# Designing a minibinder against an AIG2-like domain

An arginine, with its long flexible stem and charged tip, can offer a binder both a packing surface and a salt bridge. One sits among the leucines and acidic residues of the site studied here, on a gamma-glutamylcyclotransferase AIG2-like domain-containing protein from candidate-phyla bacteria.

Target sequence: MSVASDRVSSRAPCPSRTFSARCSRPSRPPDSSLPRAQSPRRRPRAATILFAYGTLMRGYGLHRLLASGAELLGPGRVRGTLLDLGDFPGLVDGAGRVLGEVYRLDDPELLAVLDRAEGYNFDRHRATVTLATGRRTRAWIYRYRGRRDRAVPIPDGDYRRAHPRPAAR

Starting binder, 74 residues: QSKESDFELLEKVYNKIQELEKKGYGLSKSIKYESILINVLFEYYKNGGTPIPPDDVAFAEKLNKKLDEKIKKQ

A model of the two together, with the target as the first chain:
Amino acid sequence: MSVASDRVSSRAPCPSRTFSARCSRPSRPPDSSLPRAQSPRRRPRAATILFAYGTLMRGYGLHRLLASGAELLGPGRVRGTLLDLGDFPGLVDGAGRVLGEVYRLDDPELLAVLDRAEGYNFDRHRATVTLATGRRTRAWIYRYRGRRDRAVPIPDGDYRRAHPRPAAR
Amino acid sequence: QSKESDFELLEKVYNKIQELEKKGYGLSKSIKYESILINVLFEYYKNGGTPIPPDDVAFAEKLNKKLDEKIKKQ
Repeated sequence: MSVASDRVSSRAPCPSRTFSARCSRPSRPPDSSLPRAQSPRRRPRAATILFAYGTLMRGYGLHRLLASGAELLGPGRVRGTLLDLGDFPGLVDGAGRVLGEVYRLDDPELLAVLDRAEGYNFDRHRATVTLATGRRTRAWIYRYRGRRDRAVPIPDGDYRRAHPRPAAR
Repeated sequence: QSKESDFELLEKVYNKIQELEKKGYGLSKSIKYESILINVLFEYYKNGGTPIPPDDVAFAEKLNKKLDEKIKKQ
């Protein structure tokens, strides 16, 4: 998310993003345990559900990772506060609602690569997600753990409304 | 110097993957997702102006070693 969300040359790039402005100082060791906790592979692959609220969604820069190994189950929502961080959003604890897309991941290796793609400022957590059908399910979600000094809340929790893109697939 | 060296590493890994896929080498399953991520990183950084973060350099270094080991076994 934090790396690739902004630079797709054949598409309209997200404005005003530079990786040199990533305040995160991702000095985490390359072999670090943070995003590499790898705990998720205990469960069968068919049970792995991911909620995407930002650049992993259809039409955004990281979606190619999901499209290569995941099935879209439909729209959904989760409790929390959505922050606009300029080049990508971040979800934090809160009483609000965050809108997004729910995916089933069939390949456990994809989840490890998603951890890398989200980077140091995001941690993977389990949360209850409500699908548009009303059904509730447990899913992985990437929660933001970085600096907030320049963060702006997205009050309706809708990244697609805040940063529109054509929905491709 | 280090910035250009970092992008040259990223570009080398990107090109190596493109060549291996073009030749039909069996790189698909074990590094499929990593190759997609390299593609995304390359497209993001290729226009310059932004330093590549150390974590992305480390990722590219690790992947480069994996690819070299696979090539040696060919």

All structures and outcomes here are computed, and none has been tested in the laboratory. Each step alters the baseline, the best design so far. The starting binder has no reliably modelled position on the target.

## Step 1

Problem. The binder takes alanine in place of Leu37, a helix 2 residue with no established contacts. Is predicted binding enhanced?

Solution. No, it is diminished. The variant also lacks a reliable placement, so lost hydrophobic surface is only a possible explanation.

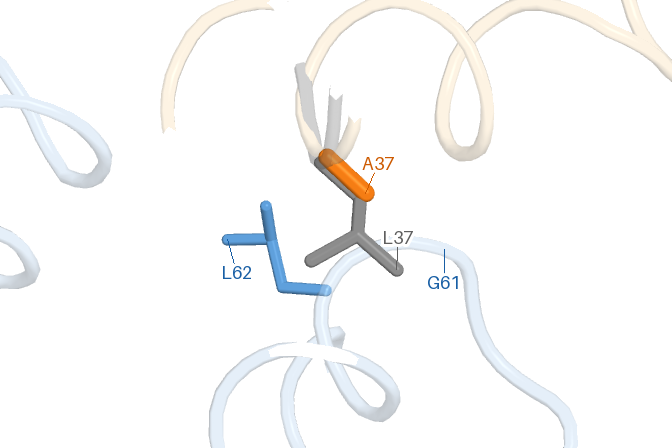
Alanine in place of Leu37 near target Gly61 and Leu62, with the old side chain gray, the new one orange and target residues blue. Here and below, any dashes link polar atoms that lie close in one sampled model; only those that persist from model to model count as bonds in the text.

## Step 2

Problem. Helix 2 takes aspartate in place of Tyr45, whose partners are unknown. Does this weaken or strengthen the modelled association?

Solution. It weakens it. An aromatic ring gives way to a small charged group, but no dependable contacts explain the result.

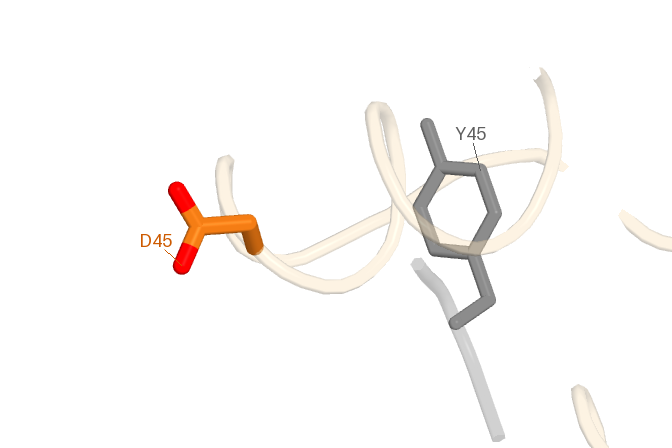
Aspartate in place of Tyr45, with no target residue close enough to draw.

## Step 3

Problem. Helix 2 takes glutamine in place of Glu34 and glutamate in place of Asn47, while helix 3 takes leucine in place of Phe59. None has known partners. Do these substitutions reduce predicted binding?

Solution. Yes, they reduce it. The placement stays uncertain, and their effects cannot be separated.

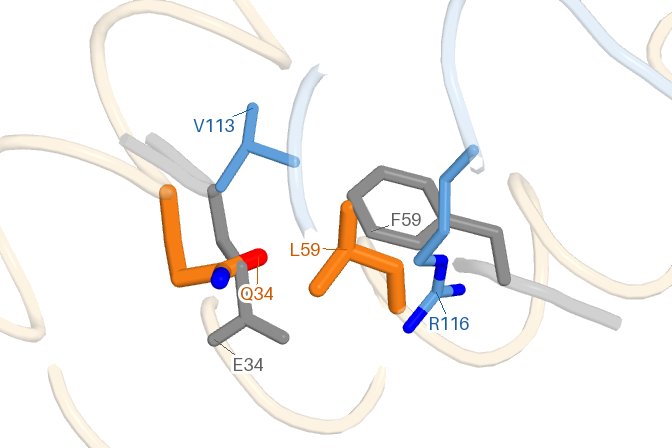
Leucine in place of Phe59 and glutamine in place of Glu34, with target Val113 and Arg116.

## Step 4

Problem. Helix 2 takes phenylalanine in place of Tyr33, which has no established contacts. Can this be regarded as beneficial for predicted engagement?

Solution. No, it is detrimental. Only a hydroxyl is removed, suggesting that this group matters, although the uncertain complex cannot show how.

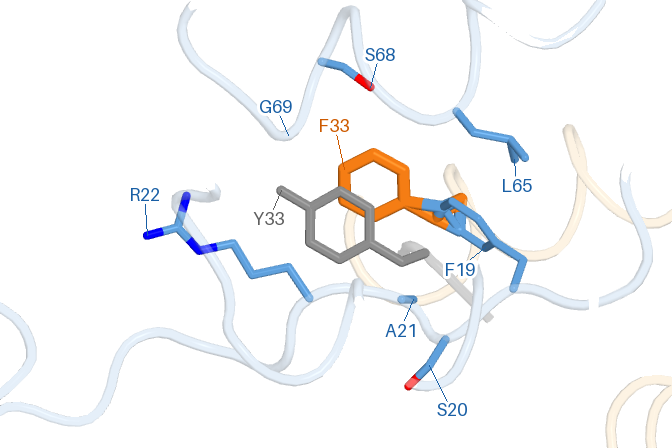
Phenylalanine in place of Tyr33, with target residues including Leu65, Ser68 and Gly69.

## Step 5

Problem. The binder takes glycine in place of Lys32 (helix 2), arginine in place of Pro51 (a loop) and histidine in place of Phe59 (helix 3), all without known partners. Is computed binding enhanced?

Solution. No, it is diminished, and the placement remains unresolved. Glycine can destabilize a helix, but no single substitution can be blamed.

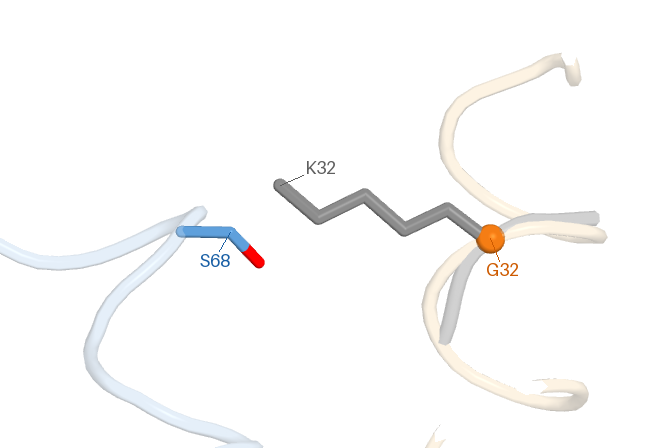
Glycine in place of Lys32, with target Ser68.

## Step 6

Problem. Helix 2 takes threonine in place of Ser30, whose contacts are undefined. Does this weaken or strengthen the predicted association?

Solution. It strengthens it greatly, and Thr30 enters the baseline. The binder now has a credible placement, with Thr30 grazing target Glu109. Threonine keeps the hydroxyl and adds a methyl group, but so faint a contact hardly explains the gain.

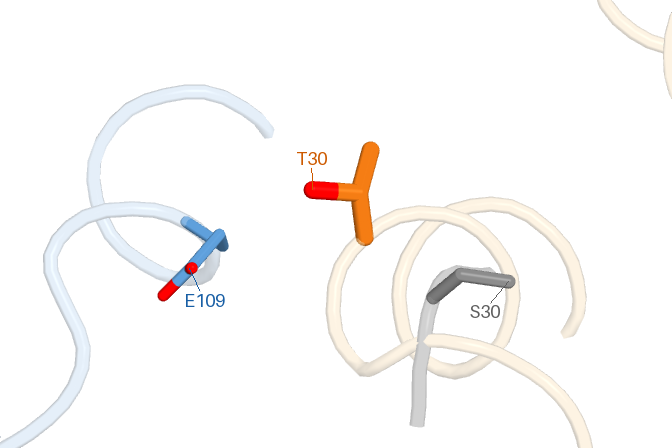
Threonine in place of Ser30, with target Glu109.

## Step 7

Problem. Helix 2 takes phenylalanine in place of Leu41, which makes no consistent target contact. Does this reduce modelled binding?

Solution. Yes, it reduces it. The binder moves, and its new ring only brushes target Phe19. The extra bulk may disturb the fit while adding little packing.

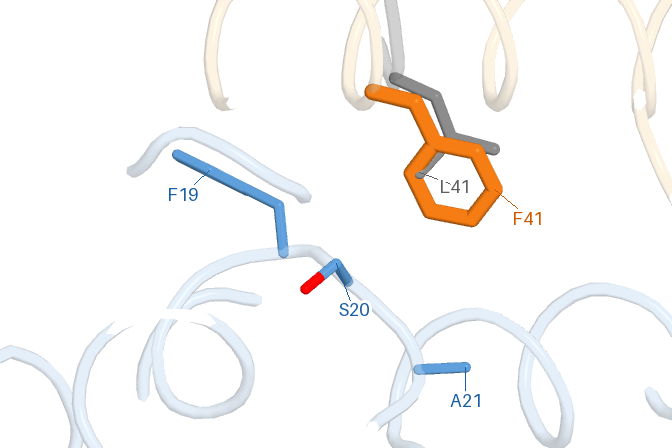
Phenylalanine in place of Leu41, with target Phe19, Ser20 and Ala21.

## Step 8

Problem. Helix 1 takes serine in place of Ile17, which has no lasting contact with the target. Is this beneficial for predicted engagement?

Solution. Yes, highly beneficial, and Ser17 joins the baseline. Serine makes no lasting contact either, but the binder repositions and its Val40 now packs against target Leu62. The effect appears indirect, perhaps through how the binder's helices sit together.

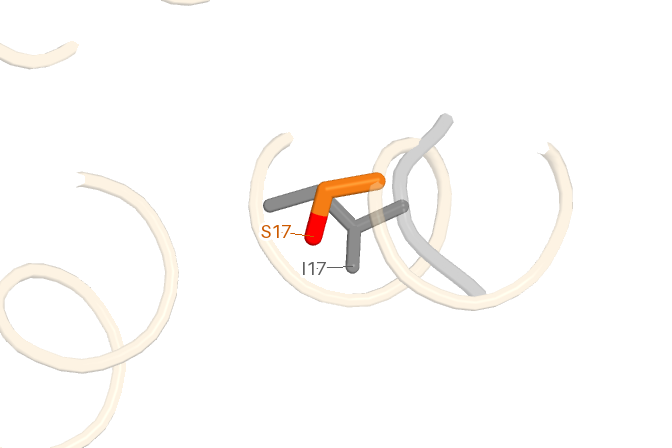
Serine in place of Ile17, with no target residue close enough to draw.

## Step 9

Problem. Helix 2 takes alanine in place of Glu34, which just reaches target Val113. Is predicted binding enhanced?

Solution. No, it is sharply diminished. Alanine still grazes Val113, but the binder shifts. Its Thr30 gains a hydrogen bond to target Glu109, while its Lys29 loses a salt bridge to Asp107 and packing against Glu109, and its Tyr33 leaves Ser68. Glu34 may help hold this stretch of helix in position.

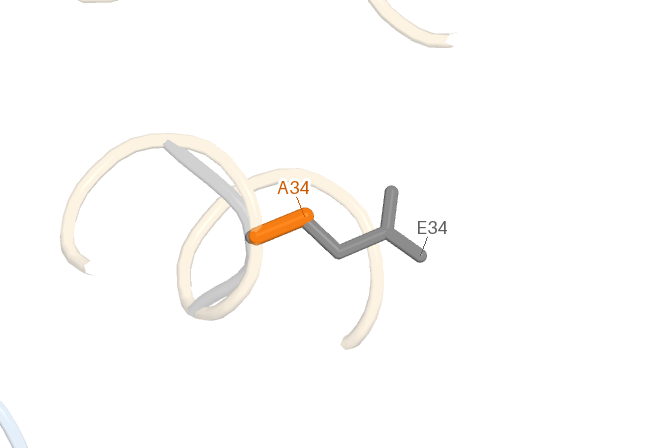
Alanine in place of Glu34, with no target residue close enough to draw.

## Step 10

Problem. Helix 2 takes lysine in place of Gly48, which makes no regular target contact. Does this weaken or strengthen the computed association?

Solution. It weakens it greatly. Lys48 forms a salt bridge with target Asp87, and the binder moves. The charge pairing does not explain the loss; the repositioning may cost more than the bridge returns.

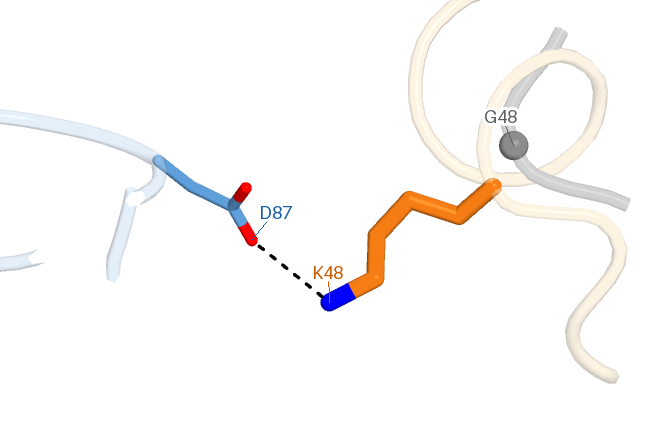
Lysine in place of Gly48, with target Asp87.

## Step 11

Problem. Helix 3 takes tyrosine in place of Phe59, which lies against target Arg116. Does this reduce predicted binding?

Solution. No, binding holds at about the same level, and the baseline is unchanged. Despite a shift of the binder, tyrosine also rests on Arg116. The shared aromatic ring probably does the work.

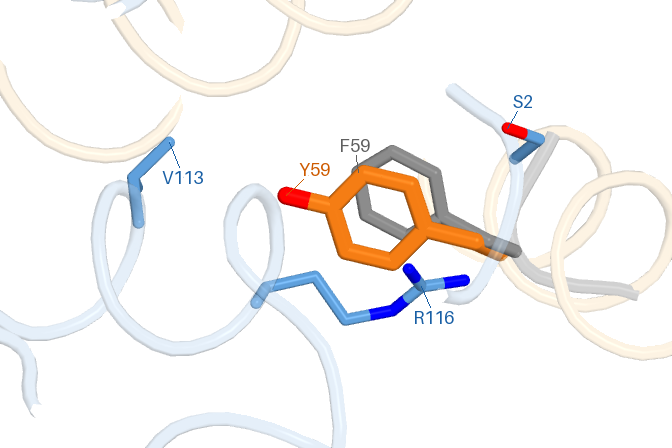
Tyrosine in place of Phe59, with target Ser2, Val113 and Arg116.

## Step 12

Problem. Helix 2 takes arginine in place of Tyr33, which packs against target Ser68, Gly69, Asp107, Glu109, Leu110 and Val113 and hydrogen-bonds to Asp107. Is this beneficial for modelled engagement?

Solution. No, it is severely detrimental, leaving no reliable placement. Arginine might suit the nearby acids, but it probably cannot replace the ring's broad packing. Together with step 4, this suggests that both ring and hydroxyl count.

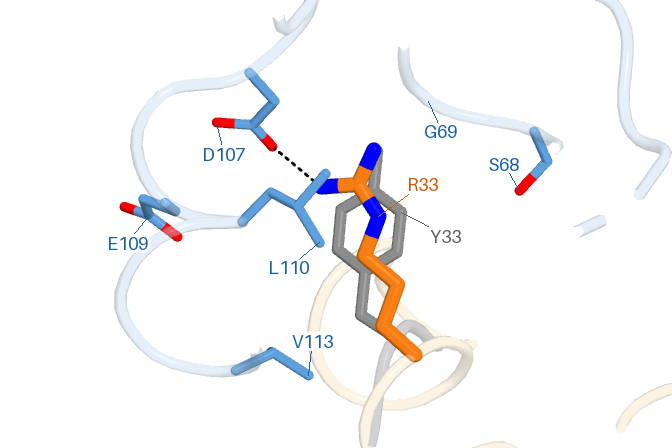
Arginine in place of Tyr33, with target residues including Asp107, Glu109 and Leu110.

## Step 13

Problem. The binder takes phenylalanine in place of Lys29 and tyrosine in place of both Leu37 and Phe59. On helix 2, Lys29 touches target Glu109 and forms a salt bridge with Asp107, while Leu37 nestles among Leu65, Val113, Arg116 and Ala117. On helix 3, Phe59 meets Arg116. Is predicted binding enhanced?

Solution. No, it falls steeply, and the placement becomes uncertain. Tyr59 alone is tolerated, so suspicion rests on the lost charge at 29, crowding at 37, or both.

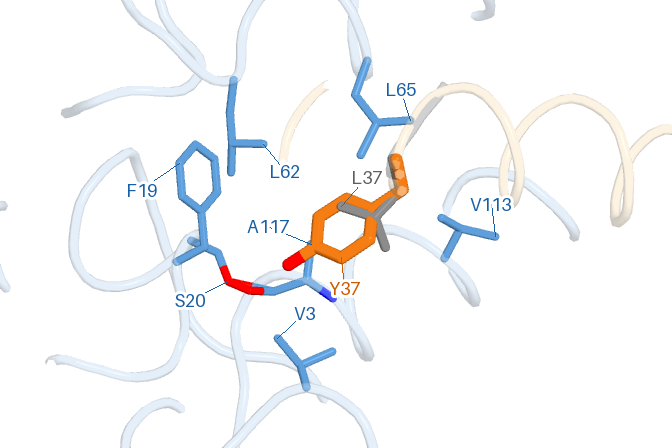
Tyrosine in place of Leu37, with target residues including Leu65, Val113 and Ala117.

## Step 14

Problem. The binder takes threonine in place of Leu41 (helix 2), phenylalanine in place of Pro51 (a loop) and alanine in place of Asp56 (helix 3). Leu41 now packs against target Phe19, Pro51 has no consistent partner, and Asp56 skims Arg116. Does the trio weaken or strengthen the predicted association?

Solution. It weakens it greatly, and no dependable complex remains. Reduced packing, an altered loop and a missing charge could each contribute.

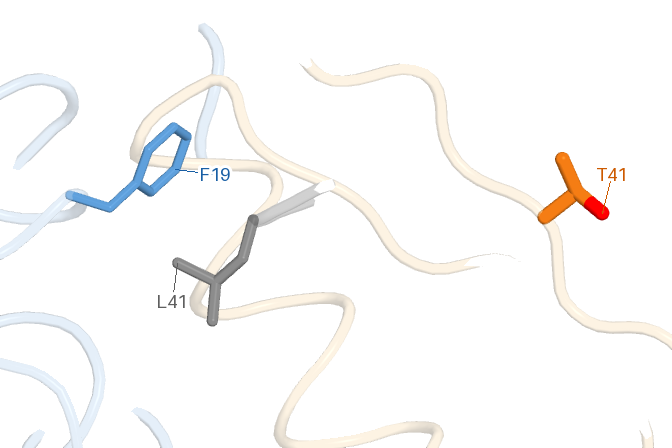
Threonine in place of Leu41, with target Phe19.

## Step 15

Problem. Helix 2 takes isoleucine in place of Val40 and lysine in place of Gly48, and helix 3 takes tyrosine in place of Phe59. Val40 packs against target Phe19 and Leu62, Gly48 has no regular partner, and Phe59 rests on Arg116. Do these substitutions reduce computed binding?

Solution. No, they increase it, and all three enter the baseline. Ile40 packs against target Leu62 and Leu65, Lys48 pairs with Asp87, and Tyr59 stays on Arg116. As the binder shifts, its Thr30 gains a hydrogen bond to Glu109 and its Lys29 stops packing against Asp107 and Glu109.

Separately, Lys48 is strongly unfavorable and Tyr59 neutral. Isoleucine's extra carbon may fit the leucines better and make the salt bridge worthwhile, but Ile40 is never tested alone, so the credit belongs to the combination.

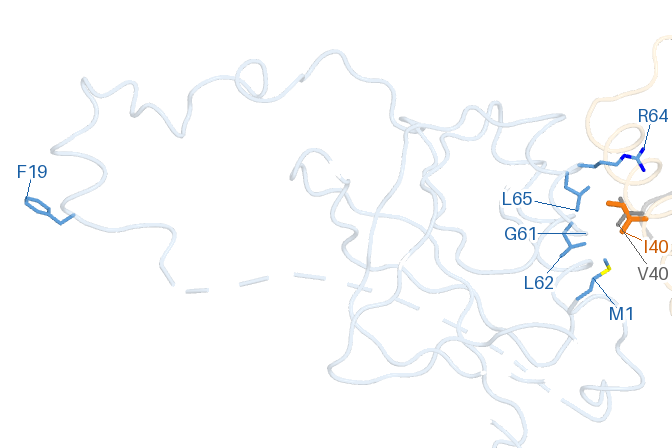
Isoleucine in place of Val40, with target residues including Phe19, Leu62 and Leu65.

## Step 16

Problem. Helix 2 takes threonine in place of Leu37, which packs against target Leu65, Val113, Arg116 and Ala117. Can this be regarded as beneficial for predicted engagement?

Solution. No, it is strongly detrimental, and the binder loses its defined position. Threonine is shorter and more polar. Given the results with alanine and, less directly, tyrosine, this hydrophobic patch seems to suit leucine's size and shape.

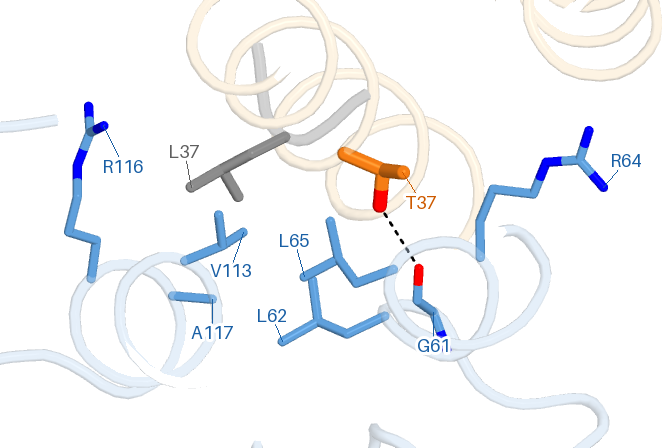
Threonine in place of Leu37, with target residues including Leu65, Val113 and Ala117.

## What this target wants

The best design comes from step 15 and carries Ser17, Thr30, Ile40, Lys48 and Tyr59. It is predicted to bind far better than the start, with a confidently modelled interface.

Final sequence: QSKESDFELLEKVYNKSQELEKKGYGLSKTIKYESILINILFEYYKNKGTPIPPDDVAYAEKLNKKLDEKIKKQ

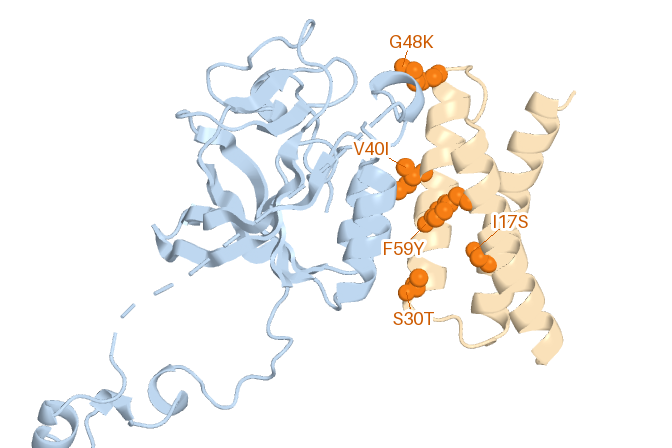
The final complex, with the target pale blue, the binder pale orange and side chains that differ from the start as orange spheres.

The predictions favor a hydrophobic face on helix 2. Binder Leu37 fills the patch around target Leu65, Val113 and Ala117, Ile40 covers Leu62 and Leu65, and Ile36 lies against Arg64 and Leu65. Position 33 is best served by tyrosine, which packs broadly and hydrogen-bonds to target Asp107.

Around this core, the models favor complementary polar groups. Target Arg116 meets an aromatic ring at binder position 59, a salt bridge from Asp56 and a backbone hydrogen bond from Asp55. Binder Tyr14 and Asn39 hydrogen-bond to target Arg64, and Thr30 to Glu109. Binder Lys48 pairs with target Asp87, but is favored only alongside Ile40 and Tyr59. Serine at 17 and glutamate at 34 seem to help indirectly.

The predictions argue against shrinking Leu37, replacing Tyr33, trimming Glu34, putting phenylalanine at 41, or assuming that a new salt bridge is by itself an improvement.